# Nanobody substitutions at the surface of a Roadblock/LAMTOR2 protein

The target is a Roadblock/LAMTOR2 domain-containing protein from Kangiella.

Target sequence: MNKQHLENTFDVFINKYFDLEMISLCTADGFGILHKSKGKSDVELDRLSAITSSLVSLGDASSNQVIGGALNSTIVETDNGNLLIKKITMADKPLVLSIVTSKKMLLGEANYLIGQCEKRLSASF

Starting nanobody, numbered sequentially: QVQLQESGGGLVQPGGSLRLSCAASGRTPSPYGRSWFRQAPGKEREFVAVALWTPDLEFYADSVQGRFTVSRDDAKNTVYLQMNSLKPEDTAVYYCAIARGHILGKPPGYWGQGTQVTVSA

All structures, and all judgments of whether binding rises, falls or holds, are computed rather than measured.

## Contacts around the target's Ile33

Ile103→Asn with Leu104→Tyr is predicted to weaken binding greatly. In the parent, here the starting nanobody, both CDR3 residues form backbone hydrogen bonds with the target's Ile33, and Leu104 lies against its Lys3 and Ile33. The variant cannot be placed reliably, perhaps because this pairing depends on aliphatic side chains.

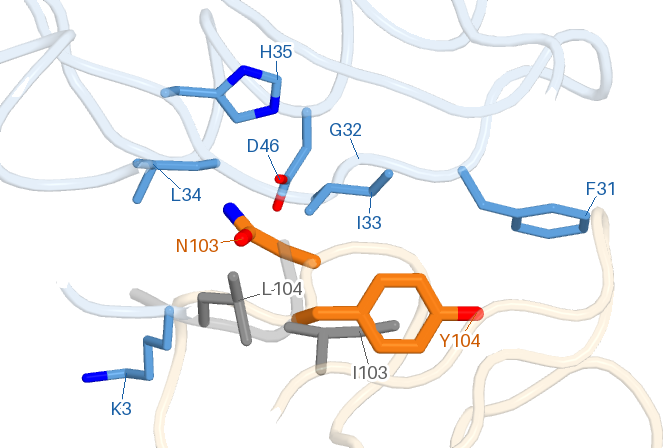
Ile103→Asn and Leu104→Tyr laid onto the parent's pose near the target's Lys3 and Ile33, with old side chains gray, new ones orange and target residues blue. In every panel, a dashed line is a polar contact in that particular model; a bond that most other predictions lack is treated as absent in the text.

If the binder acquires Leu52→Asp and Glu58→Asp, the complex is expected to be much less stable. In the parent's CDR2, Leu52 rests on the target's Ile33, and Glu58 pairs with its Met1 through the backbone. No dependable pose emerges. A charge against nonpolar Ile33 is a plausible cause, although the substitutions are not tested separately.

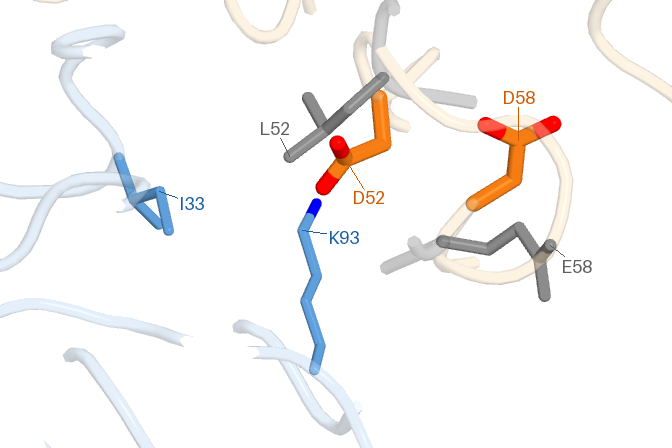
Leu52→Asp and Glu58→Asp, with the target's Ile33 and Lys93.

With Tyr32→Ser and Gly105→Leu, the modelled grip is about the same, and the parent is kept. Serine in CDR1 gives up most of tyrosine's contact with the target's Phe31, while Leu105 only grazes target residues 33 to 35 and Leu45. The binder's Leu52 and Ile103 now reach Phe31, which may compensate.

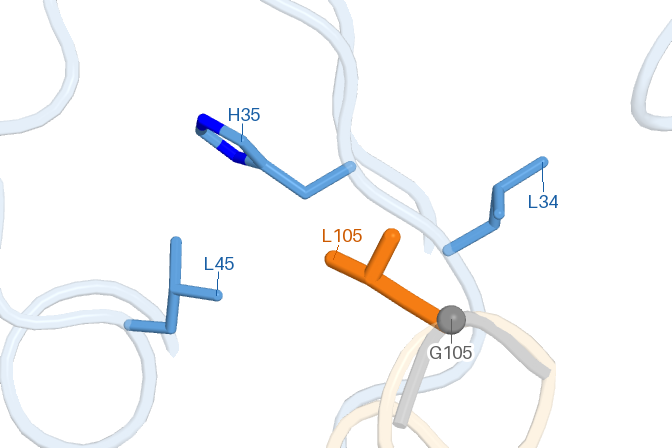
Gly105→Leu beside the target's Leu34, His35 and Leu45.

## CDR2 at the target's N-terminus

The Phe59→Glu, Gly105→Tyr variant is predicted to bind far worse. The parent's Phe59 sits in a hydrophobic patch formed by the target's Met1, Leu6 and Ile33, where a carboxylate would be costly to bury. The variant's position is uncertain, and tyrosine's bulk in CDR3 may also contribute.

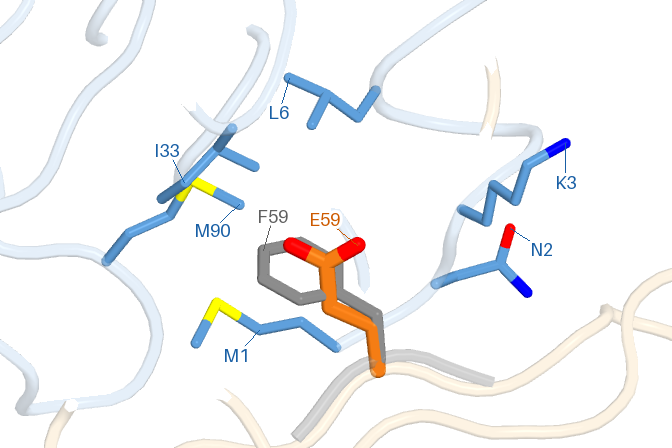
Phe59→Glu laid onto the parent's pose among the target's Met1, Leu6 and Ile33.

For Phe59→Arg with Lys106→Tyr, the computed effect is strongly unfavorable. The pair puts a positive charge into the same patch and removes the lysine that lies against the target's Asp42. Again no binding mode is well defined, suggesting that neither charge suits position 59.

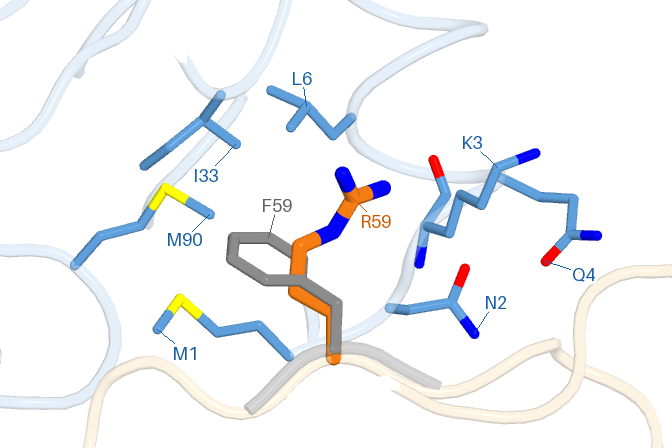
Phe59→Arg laid onto the parent's pose near the target's Met1, Lys3, Leu6 and Ile33.

Pro31→Trp with Phe59→Ile sharply weakens predicted binding. The binder's Pro31 has no persistent target contact to lose, yet the variant fails to settle in one pose. Isoleucine is nonpolar but may fill the patch less well than a ring; alternatively, tryptophan may disturb CDR1.

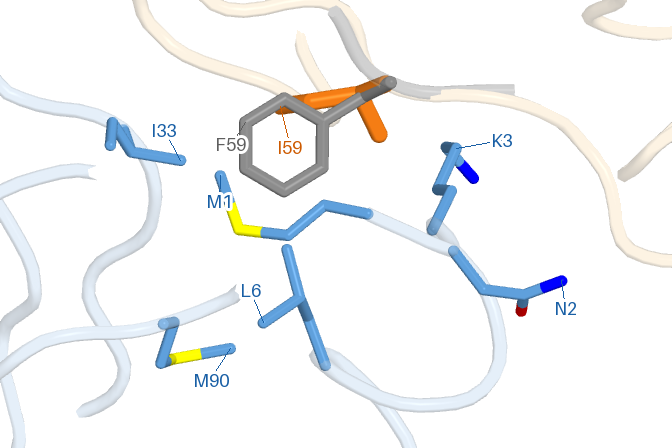
Phe59→Ile among the target's Met1, Leu6 and Ile33.

## The target's Asp29 and Lys93 loops

Given Tyr32→Arg and Glu58→Gln, the complex is expected to be more stable, and this variant becomes the parent. Arg32 keeps the contact with the target's Phe31 and adds a salt bridge to its Asp29, while Gln58 preserves the backbone bond to Met1. The binder's Leu52 also reaches Phe31, and its Pro55 settles against the target's Thr27 and Lys93. Arginine's long stem and charged tip seem suited to a ring beside an acid, though Gln58 may share the credit.

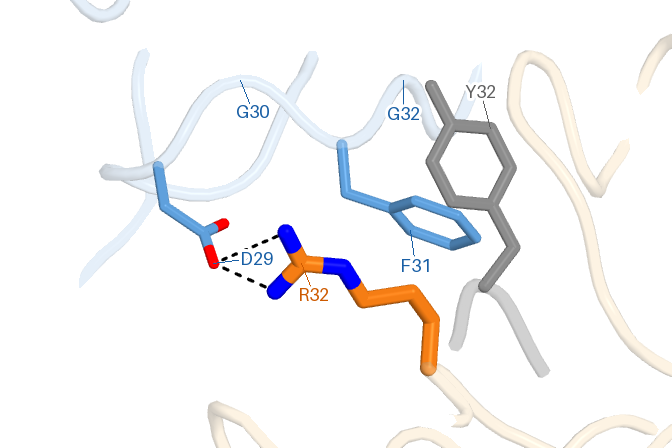
Tyr32→Arg beside the target's Asp29 and Phe31.

With Arg32→Gly and Pro55→Phe, the binder's modelled hold is far poorer. Glycine forfeits the salt bridge and most contact with the target's Phe31. Phe55 trades proline's fit against Thr27, Lys93 and Leu95 for contact with the target's Pro94 and a hydrogen bond to Lys93 involving the backbone, apparently an inadequate exchange.

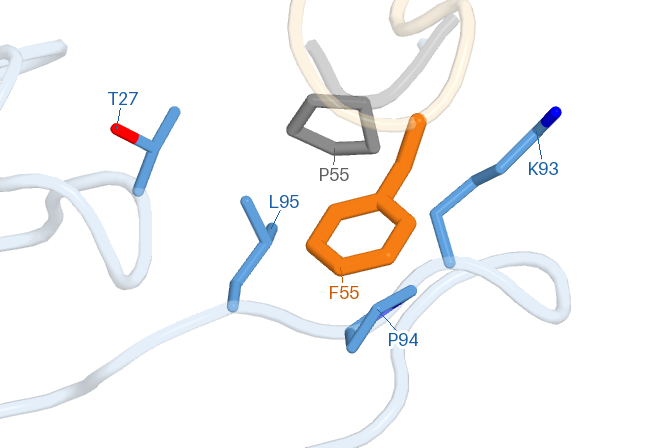
Pro55→Phe with the target's Thr27, Lys93, Pro94 and Leu95.

The Leu57→Asp, Gly105→Tyr variant is predicted to bind much worse. The parent's Leu57 nestles against the target's Met1, Lys93 and Leu95, a largely nonpolar surface that probably disfavors aspartate despite the lysine. The docking is unreliable, as in the earlier variant carrying Tyr105, so either substitution could be responsible.

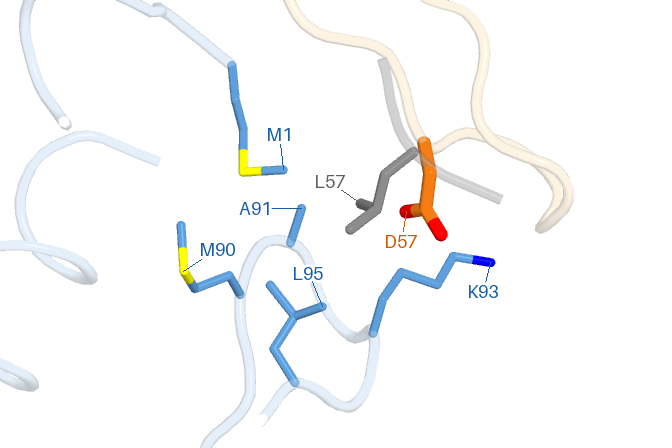
Leu57→Asp laid onto the parent's pose near the target's Met1, Lys93 and Leu95.

## CDR3 along target residues 31 to 35

The computed effect of Phe59→Met with Leu104→Tyr is highly unfavorable. Met59 still meets the target's Leu6 and Ile33 but exchanges Met1 for Lys3. Tyr104 keeps only Lys3, losing leucine's contacts with Ile33 and Leu34 and its backbone bond to Ile33. The binder's Tyr60 also loses its backbone bond to Lys3, suggesting that the disturbance spreads.

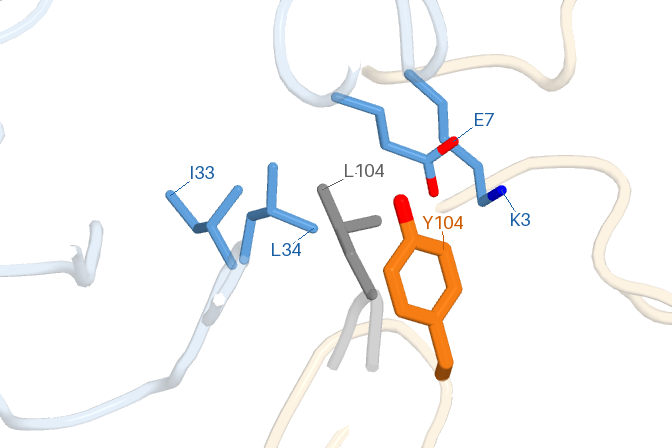
Leu104→Tyr with the target's Lys3, Glu7, Ile33 and Leu34, the parent laid onto the variant's pose.

Arg100→Leu with Gly101→Ile is predicted to weaken binding substantially. Both positions only skim the target before and after, but the binder's Ile103 loses its backbone bond to the target's Ile33. Replacing flexible glycine with a branched residue may bend CDR3 out of register.

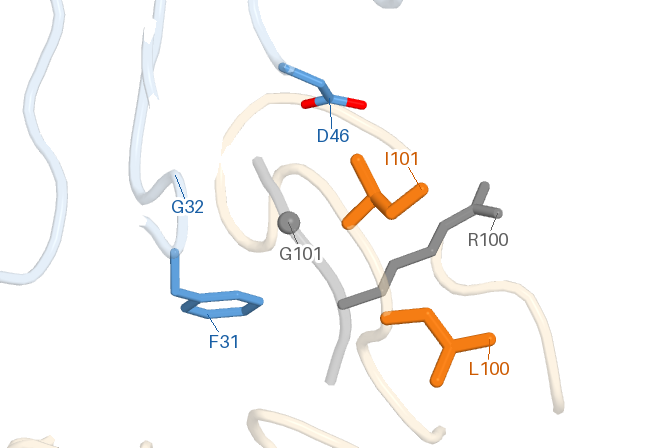
Arg100→Leu and Gly101→Ile near the target's Phe31, Gly32 and Asp46.

Should the binder acquire Leu104→Trp and Gly105→Pro, the complex is expected to be far less stable. No trustworthy pose results. Tryptophan may be too large for leucine's place by the target's Lys3, Ile33 and Leu34, and proline may restrict the adjoining backbone.

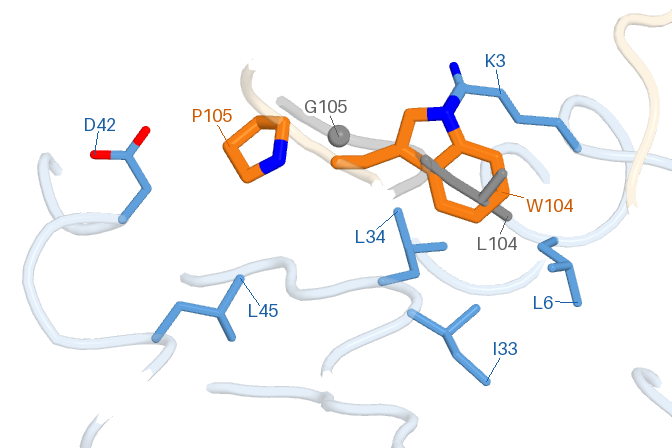
Leu104→Trp and Gly105→Pro, with the target's Lys3, Ile33, Leu34 and Leu45.

With Thr54→Ser and Leu104→Asn, the modelled grip is much looser. Position 54 stays peripheral, near the target's Thr27. Asn104 merely brushes the target's Lys3 and loses both the nonpolar contacts and the backbone bond to Ile33. Together with the aromatic replacements, this suggests that position 104 needs leucine's shape as well as its hydrophobicity.

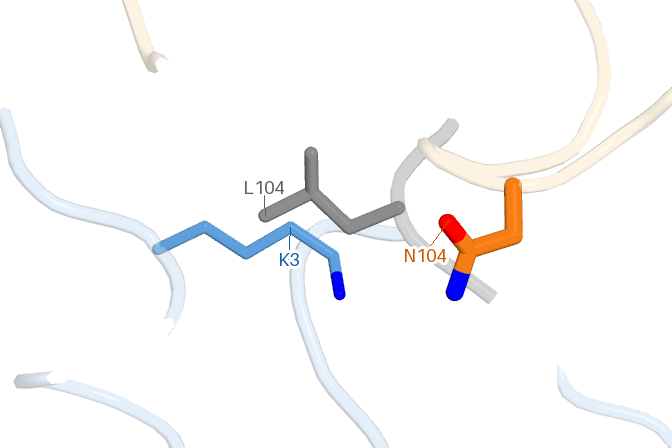
Leu104→Asn beside the target's Lys3, the parent laid onto the variant's pose.

## CDR2 and the flanking loops

The Pro31→Ile, Gln58→Val variant is predicted to bind better and becomes the parent. The binder's Ile31, like proline, makes no lasting target contact, and Val58 retains the backbone bond to the target's Met1. The contacts do not explain the gain. Valine's preference for extended backbone conformations might help, but neither substitution is isolated.

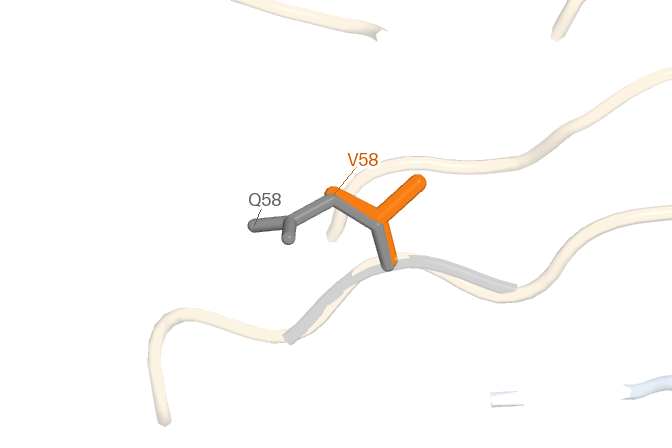
Gln58→Val, with no target residue close enough to be drawn.

Pro55→Ile with Val58→Gln has a strongly unfavorable computed effect. Ile55 meets the target's Lys93 and Pro94 but leaves Thr27 and Leu95. Although the binder's Asp56 gains a salt bridge to Lys93, Arg32 loses its own, and CDR3 loses backbone bonds to the target's Gly32 and Ile33. Gln58 still bonds to Met1 and was accommodated earlier, so losing the rigid proline is the likelier cause.

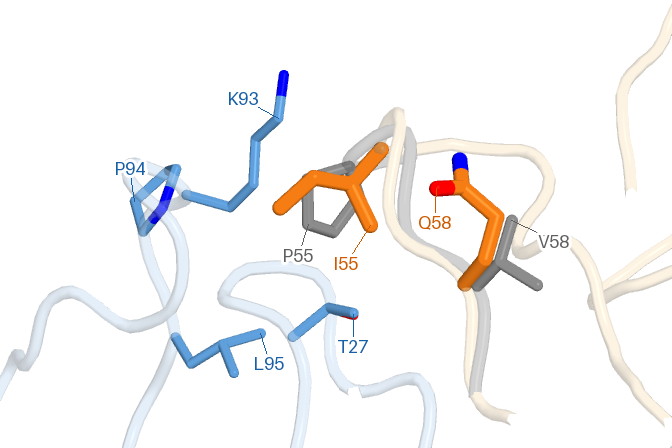
Pro55→Ile and Val58→Gln, with the target's Thr27, Lys93, Pro94 and Leu95.

Leu57→Ile with Ala99→Gly weakens predicted binding. Ile57 keeps leucine's partners, the target's Met1, Lys93 and Leu95, while Gly99 loses a faint contact with Phe31. The binder's Lys106 gains a salt bridge to the target's Asp46, but Ile103 no longer rests on Ile33. Glycine may loosen the base of CDR3.

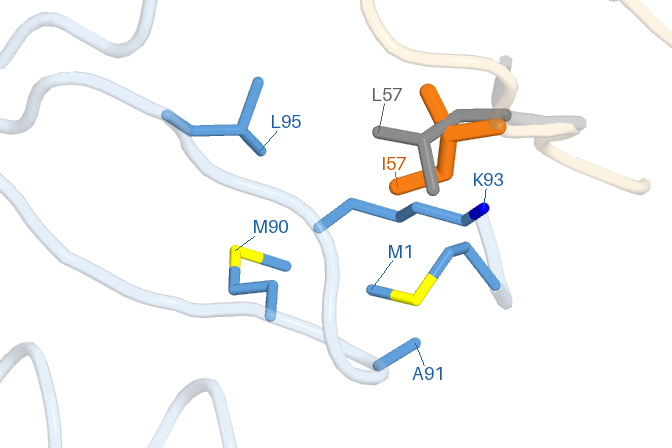
Leu57→Ile among the target's Met1, Lys93 and Leu95.

If the binder acquires Arg100→Lys and His102→Gly, the complex is expected to be less stable. Lys100 remains marginal. Gly102 preserves the backbone bond to the target's Gly32 but loses histidine's contact with His35. The neighboring Ile103 loses its bond to Gly32 and its side-chain contact with Ile33, again suggesting that CDR3 depends on its overall shape.

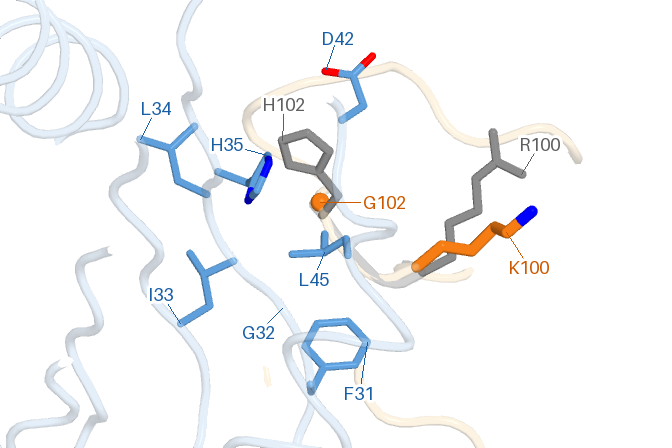
Arg100→Lys and His102→Gly, with the target's Gly32, Ile33 and His35.

## What the target wants from a binder

The best design carries Pro31→Ile, Tyr32→Arg and Glu58→Val, the last by way of glutamine. It has a confidently modelled interface and is predicted to bind far better than the starting nanobody.

Final sequence: QVQLQESGGGLVQPGGSLRLSCAASGRTPSIRGRSWFRQAPGKEREFVAVALWTPDLVFYADSVQGRFTVSRDDAKNTVYLQMNSLKPEDTAVYYCAIARGHILGKPPGYWGQGTQVTVSA

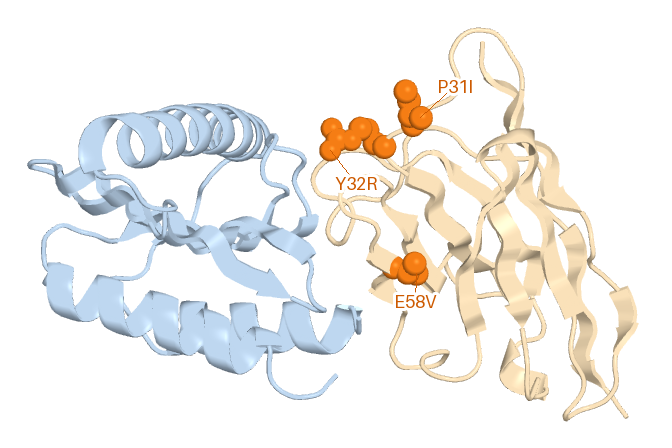
The final complex, with the target pale blue, the binder pale orange and side chains that differ from the start as orange spheres.

The predictions favor a nonpolar cover over the target's Met1, Leu6 and Ile33, held in place by backbone pairing. On the binder, this means an aromatic ring at 59 and aliphatic residues at 52, 57, 103 and 104. Positions 58 and 60 pair with the target's N-terminus, supported by framework residues Phe47 and Asp62, while 102 to 104 pair with its Gly32 and Ile33.

Around this core, the predictions favor arginine at 32 for the target's Asp29 and Phe31, proline at 55 against Thr27, Lys93 and Leu95, and histidine at 102 against His35. Binder position 58 works through its backbone and accommodates valine.

They disfavor charges at binder positions 52, 57 and 59, aromatic or polar replacements for Leu104, loss of Pro55, and changes that pull CDR3 off the target's Ile33. Because every variant combines substitutions, these preferences for individual positions remain inferences.